Target, a phosphoesterase from Turicibacter (possibly one domain of it): MKIGVISDTHNVLRDDVLIYLKECDYIIHAGDVCKEEIIERLNEIANTFVVRGNNDKFEGLPDYLELEMNELLIYVVHDKKDIPKHVDNFDLVIYGHSHKYEYEVKDGVVYLNPGGCGRRRFSLSLTMAIVTIEDKEIKVTRINLED

Starting design, a 75-residue minibinder: QTPEELEAEFKEILADPKGPVEVAPELMLKIVRALGKRGNKRLLRYAKMFNFNQKSFMSPEEYAEIAALIEELLQ

Predicted structure:
């Protein structure tokens, strides 16, 4: 199972992002989509799970999701500050907001910010992640979206 | 269909990796009510996202009815 993990597209869906996502079984978007049409485009590629970011002005998205994929539990929320204190029953926690790629394993839980993959901001790299799940093992691959 | 069977059907729909899956508004209402009866807030949040993702396949009135019920049940 291969999951494309993106965040903070901010009205931009780059062609290189789409190329990587086409290889995925599912897409997780950690919020700040900003244009609803981006969600439509992502769902044309693969089944897409989306949470609301602080800049998503339209109504209807959940503030967080608790996903189950291949018997693994995944928590998705836009802002790291909104991660519950007790997530040790989850295998993977995904967030966004900062536009900075972050990867950490703490107490058996993988914490992942895929970074921003939309508009280039000053010194921030554009990134996404590919999460591969095989035999209940999680592998996270950072993708640098340069030029 | 029992609430348990409707919950299981929704889990099967969510597990499909490809493209938008359309669920008729009548069936979506039955699923949401079943999730409410079972107290399954995890799947109700899924249903919120799923209903949003398929809203172009419904009338605004159908979408709004389902969305309002989901919000009520999540409270």
């Amino acid at each position: 199972m291969k999951i494309g993990v993106i965040s903070d597209t901010h009205n931009v869906l780059r062609d290189d992002v789409l190329i990587y996502l086409k290889e995925c079984d599912y897409i997780i978007h950690a919020g700040d989509v900003c244009k609803e049409e981006i969600i439509e485009r992502l769902n044309e590629i693969a089944n897409t799970f989306v949470v609301r970011g602080n800049n998503d002005k339209f109504e209807g998205l959940p503030d967080y999701l608790e996903l189950e994929m291949n018997e693994l539990l995944i928590y998705v929320v836009h802002d790291k500050k909104d991660i519950p204190k007790h997530v040790d029953n989850f295998d993977l926690v995904i967030y966004g907001h900062s536009h900075k790629y972050e990867y950490e394993v703490k107490d058996g839980v993988v914490y992942l910010n895929p970074g921003g993959c939309g508009r280039r901001r000053f010194s921030l790299s554009l990134t996404m992640a590919i999460v591969t799940i095989e035999d209940k093992e999680i592998k996270v691959t950072r993708i640098n979206l340069e030029d | 269909q029992t609430p348990e069977e409707l919950e299981a059907e929704f889990k099967e729909i969510l597990a499909d990796p490809k493209g938008p899956v359309e669920v008729a508004p009548e069936l979506m209402l039955k699923i949401v009510r079943a999730l409410g009866k079972r107290g399954n807030k995890r799947l109700l949040r899924y249903a919120k996202m799923f209903n949003f993702n398929q809203k172009s396949f419904m009338s605004p009135e159908e979408y709004a009815e389902i969305a309002a019920l989901i919000e009520e049940l999540l409270q």

The site spans a target helix (Glu36, Ile39, Asn43), strands (Tyr26, Thr48 to Val50, Leu65 to Leu67) and loops (including Asp25, Asn47 and Phe58 to Pro62). The binder meets it mainly through helix 3, with further contacts from the end of helix 1 and nearby loops. All structures and effects on binding are computed estimates, not measurements.

## Step 1: positions 49 and 55

Mutating Met49 to Ile in helix 3 and Lys55 to Arg in the following loop produces weaker predicted binding. Ile49 keeps methionine's contacts with target Phe49 and Pro62 and adds Val50, while Arg55 extends the salt bridging from target Glu36 to Glu40 as well. These added contacts do not explain the decline, and the starting design remains the parent.

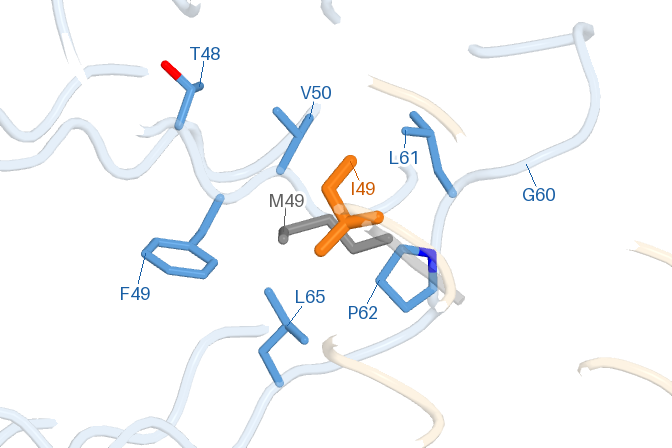
Met49 to Ile, with the old side chain gray, the new one orange, and target residues including Phe49, Val50 and Pro62 blue. Throughout, dashed lines are the polar contacts of just the one model drawn; only those that persist from model to model count as bonds in the text.

## Step 2: positions 15 and 46

With Ala15 to Ile in helix 1 and Tyr46 to Arg in helix 3, affinity is expected to decrease. Position 15 loses its backbone hydrogen bond to target Tyr26. Arg46 still touches target Leu67 but gives up tyrosine's packing against Phe49 and hydrogen bond to the Glu68 backbone. Binder Arg45 also loses its salt bridge to target Glu66. Either mutation could be responsible, and neither is kept.

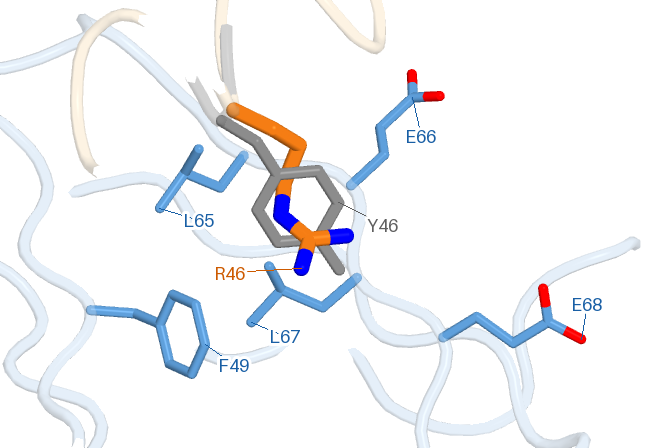
Tyr46 to Arg, near target Phe49, Leu67 and Glu68.

## Step 3: position 53

Under Asn53 to Ile in helix 3, the modelled interaction is favored. Asparagine's hydrogen bond to the target Thr48 backbone gives way to packing against Ile39, while contact with target Asn43 persists. Binder Phe52 also gains contact with target Glu59. Nonpolar packing seems worth more here than the polar bond, and the variant becomes the parent.

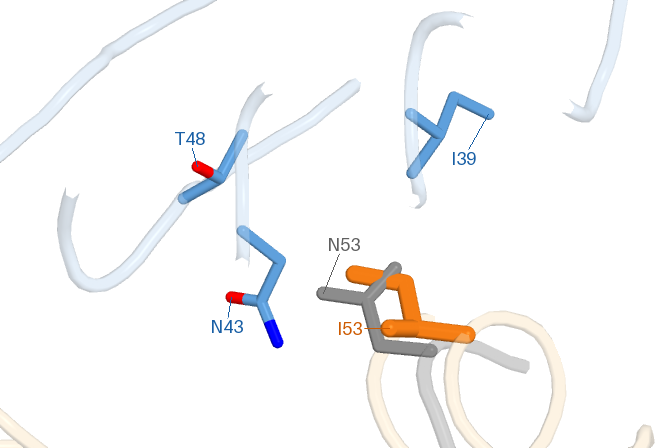
Asn53 to Ile, beside target Ile39, Asn43 and Thr48.

## Step 4: positions 42 and 46

The variant combining Arg42 to Lys and Tyr46 to Asn, both in helix 3, has higher predicted affinity than the parent. Lys42 stays against target Glu66 and adds a salt bridge to it. Tyr46, which by now rests on target Leu65, yields to an amide that hydrogen-bonds to the Glu66 backbone, and binder Leu14 gains contact with target Phe49. Either new polar contact may help, and both mutations carry forward.

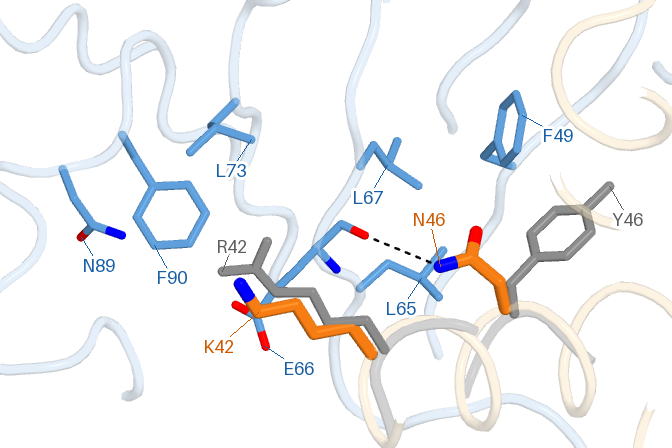
Tyr46 to Asn and Arg42 to Lys, with target Phe49, Leu65, Glu66 and Leu67.

## Step 5: positions 13 and 55

Ile13 to Thr in helix 1, together with Lys55 to Tyr in the loop, is expected to weaken the complex greatly. In the parent, Ile13 only grazes target Asn47 and Lys55 pairs with target Glu36. Tyrosine cannot supply that charge, but the variant cannot be placed reliably on the target, so the cause is uncertain. The parent stands.

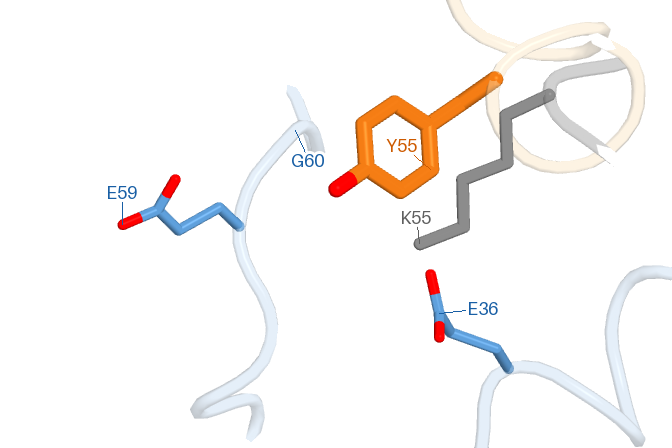
Lys55 to Tyr, near target Glu36, Glu59 and Gly60.

## Step 6: position 14

What Leu14 to Glu in helix 1 produces is much weaker predicted binding. The backbone hydrogen bond to target Asn47 and contact with target Phe49 both survive, but binder Asn46 loses its bond to target Glu66. A carboxylate probably suits the aromatic ring less well than leucine does, so that contact may now be costly. Leu14 stays.

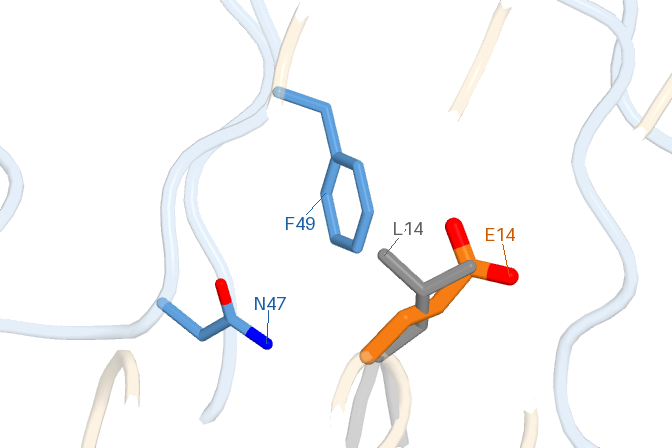
Leu14 to Glu, beside target Asn47 and Phe49.

## Step 7: positions 52 and 55

With Phe52 to Leu in helix 3 and Lys55 to Ile in the loop, affinity is predicted to fall sharply. The parent's Phe52 lies against target Glu36, Ile39 and Phe58 to Leu61, and its Lys55 bridges to Glu36. No dependable bound arrangement emerges for the variant. Losing the ring, the charge or both could account for this, and the pair is dropped.

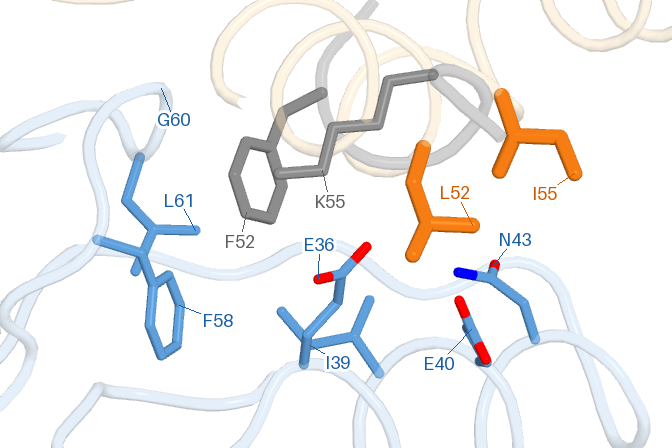
Phe52 to Leu and Lys55 to Ile, with target Glu36, Ile39, Phe58 and Leu61.

## Step 8: positions 52 and 53

Under Phe52 to Pro and Ile53 to Val, the computed interaction is strongly disfavored. Proline removes the ring and may distort helix 3, while valine shortens the side chain that meets target Ile39 and Asn43. The variant's position on the target is uncertain, and the two effects cannot be separated. Neither mutation is retained.

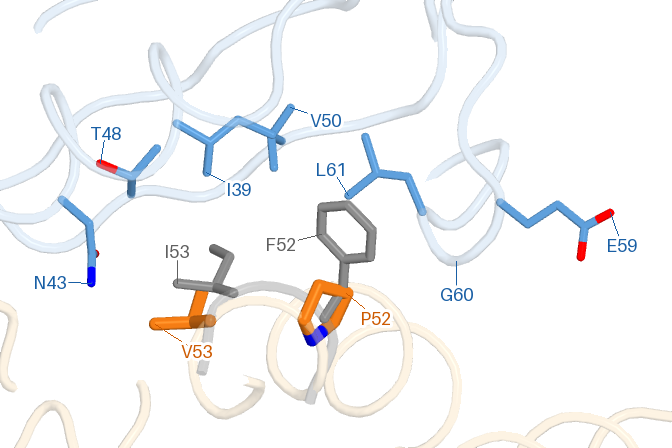
Phe52 to Pro and Ile53 to Val, laid onto the parent's pose near target Ile39, Asn43 and Leu61.

## Step 9: position 52

The Phe52 to Val variant has lower predicted affinity than the parent. Valine still touches target Gly60 and Leu61 but no longer reaches Glu36, Ile39, Phe58 or Glu59. A small hydrophobic side chain apparently cannot span the gap between the target's helix and loop, and the parent is unchanged.

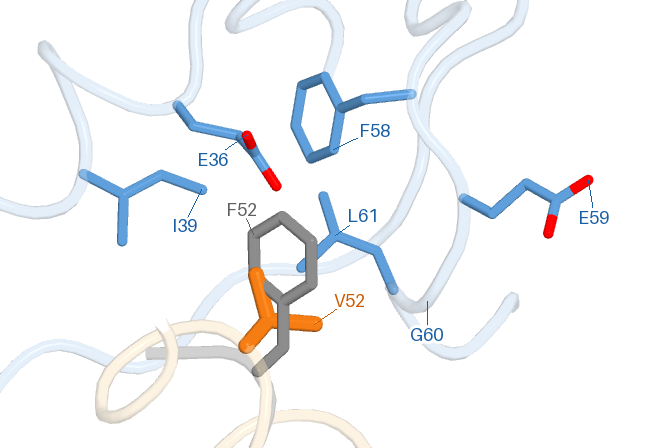
Phe52 to Val, with target Glu36, Ile39 and Phe58 to Leu61.

## Step 10: position 48

Lys48 to Ser in helix 3 is expected to weaken the complex. Lysine lies along target Gly60, Leu61 and Pro62, whereas serine only hydrogen-bonds to the Gly60 backbone. Binder Leu14 also leaves target Phe49. Lysine's long aliphatic stem probably provides packing that the new bond cannot replace, and Lys48 remains.

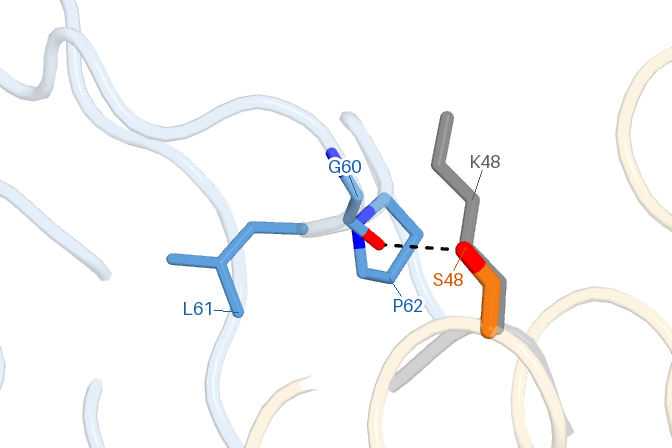
Lys48 to Ser, beside target Gly60, Leu61 and Pro62.

## Step 11: position 52

Phe52 to Asn produces far weaker predicted binding. The variant has no trustworthy placement, so its contacts are unknown. A small polar amide is presumably a poor substitute for the ring against target Ile39, Phe58 and Leu61. The mutation is discarded.

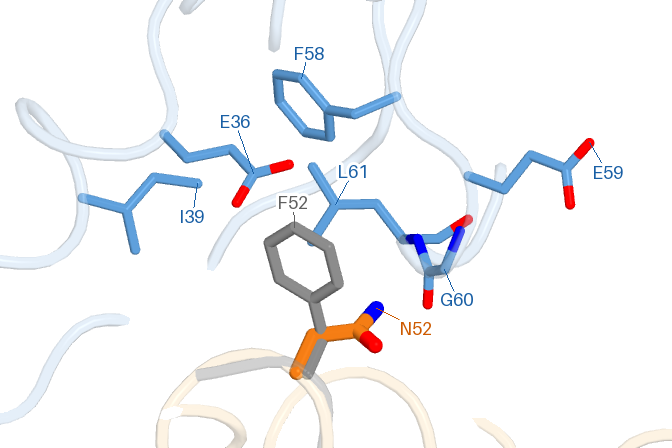
Phe52 to Asn, laid onto the parent's pose near target Ile39, Phe58 and Leu61.

## Step 12: position 53

With Ile53 to Pro, affinity is expected to drop steeply. Again the bound arrangement is unresolved. Proline lacks a backbone amide hydrogen and may disrupt helix 3, besides removing isoleucine's packing against target Ile39 and Asn43. Ile53 is retained.

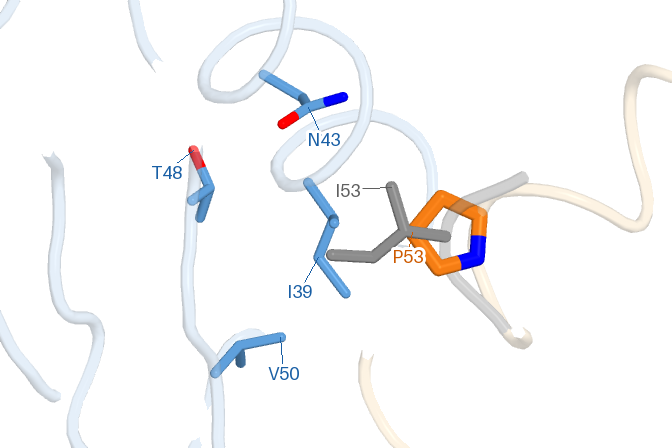
Ile53 to Pro, laid onto the parent's pose near target Ile39, Asn43, Thr48 and Val50.

## Step 13: position 16

Under Asp16 to Thr, in the loop after helix 1, the modelled interaction is favored. Residue 16 keeps its backbone hydrogen bond to target Asn47, and the changes occur nearby. Binder Lys18 gains hydrogen bonds to the backbones of target Lys22 and Cys24 and a backbone-to-backbone bond with Asp25, while binder Pro17 leaves target Tyr26. Threonine may act indirectly by letting the loop settle differently. This variant becomes the parent.

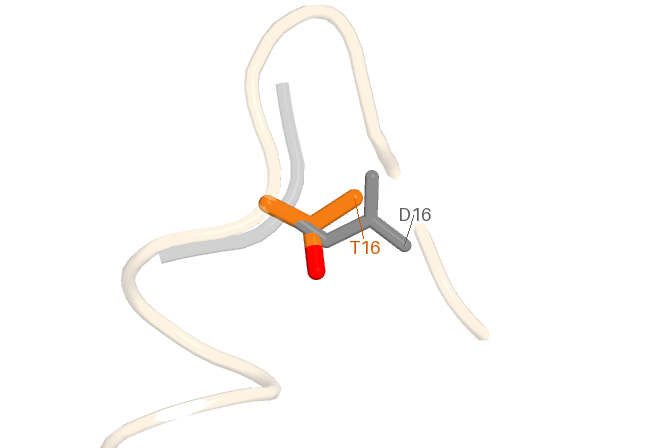
Asp16 to Thr, with no target residue close enough to be drawn.

## Step 14: position 46

The Asn46 to Ser variant has much lower predicted affinity than the parent. Serine loses the hydrogen bond from helix 3 to the target Glu66 backbone and only brushes Leu65 and Leu67. Binder Lys18 also loses a backbone bond with target Asn47. Serine is probably too short to reach asparagine's partner, and Asn46 stays.

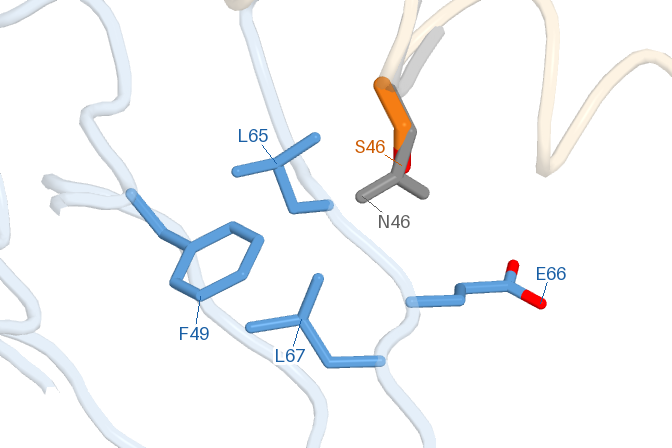
Asn46 to Ser, near target Phe49, Leu65, Glu66 and Leu67.

## Step 15: positions 48 and 49

Lys48 to Leu with Met49 to Ser, both in helix 3, is expected to weaken the complex. Leu48 holds target Gly60 and Pro62 but loses Leu61. Ser49 keeps target Pro62 and Leu65 and hydrogen-bonds to the Val50 backbone, but forfeits packing against Phe49 and Val50. Reduced nonpolar contact at either position could explain the result, and neither mutation is adopted.

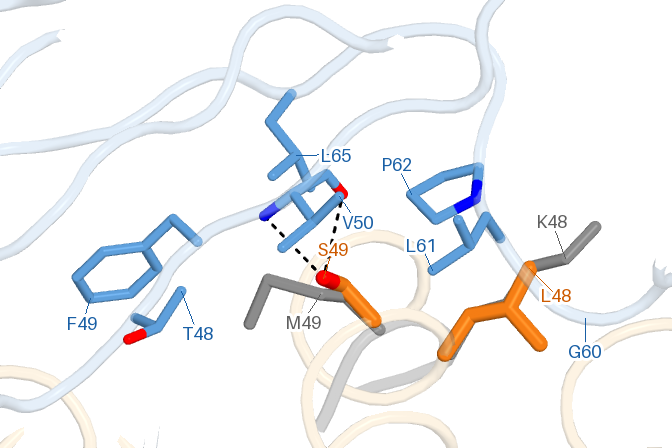
Met49 to Ser and Lys48 to Leu, with target Phe49, Val50, Leu61 and Pro62.

## Step 16: position 53

What Ile53 to Ser produces is weaker predicted binding. Isoleucine now rests against target Ile39, Asn43 and Val50, whereas serine scarcely reaches Asn43. Elsewhere, binder Pro17 and Met49 gain target Tyr26 and Leu61, respectively, but binder Leu14, Lys18 and Phe52 lose their respective contacts with target Phe49, Asn47 and Glu59. The result again suggests a preference for nonpolar bulk here, and the parent is kept.

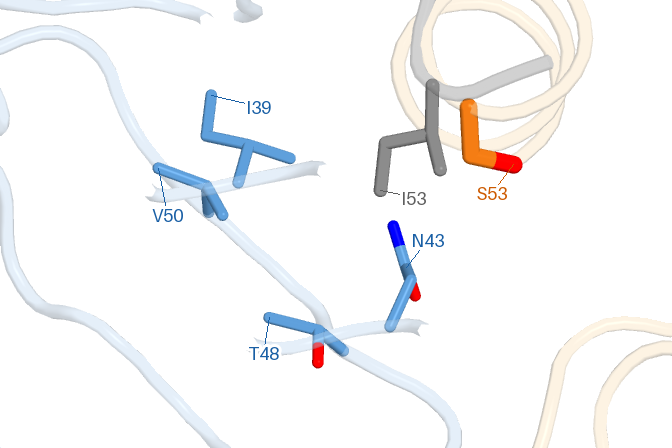
Ile53 to Ser, beside target Ile39, Asn43 and Val50.

## Final design and target preferences

The best design arises in step 13 and carries Asp16 to Thr, Arg42 to Lys, Tyr46 to Asn and Asn53 to Ile. Its predicted binding is far better than that of the starting design, and its interface is modelled with confidence.

Final sequence: QTPEELEAEFKEILATPKGPVEVAPELMLKIVRALGKRGNKKLLRNAKMFNFIQKSFMSPEEYAEIAALIEELLQ

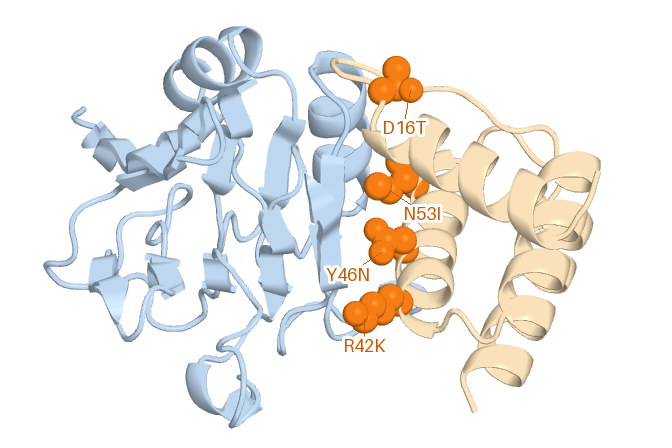
The whole final complex, with the target pale blue, the binder pale orange and side chains that differ from the start as orange spheres.

The predictions favor a helix 3 that offers broad nonpolar contact. Binder position 52 prefers a large aromatic ring between target Ile39 and the Phe58 to Leu61 loop, and position 53 prefers isoleucine against target Ile39, Asn43 and Val50. Long side chains at 48 and 49 cover the surface around target Pro62, although Met49 is never mutated alone.

Around this core, the predictions favor an asparagine at 46 that reaches the target Glu66 backbone, a hydrophobic Leu14 against target Phe49, and threonine at 16, with nearby Lys18 bonding to the target backbone. Binder Arg45 and Lys55 pair with target Glu66 and Glu36, respectively, though their separate contributions are untested. Binder Lys42 touches Glu66 without a salt bridge in the final complex.

The changes to avoid, on these predictions, are proline at 52 or 53, a smaller residue at 52, a negative charge at 14, and serine at 46, 48 or 53. At 48 and 53, a hydrogen bond does not appear to make up for lost packing.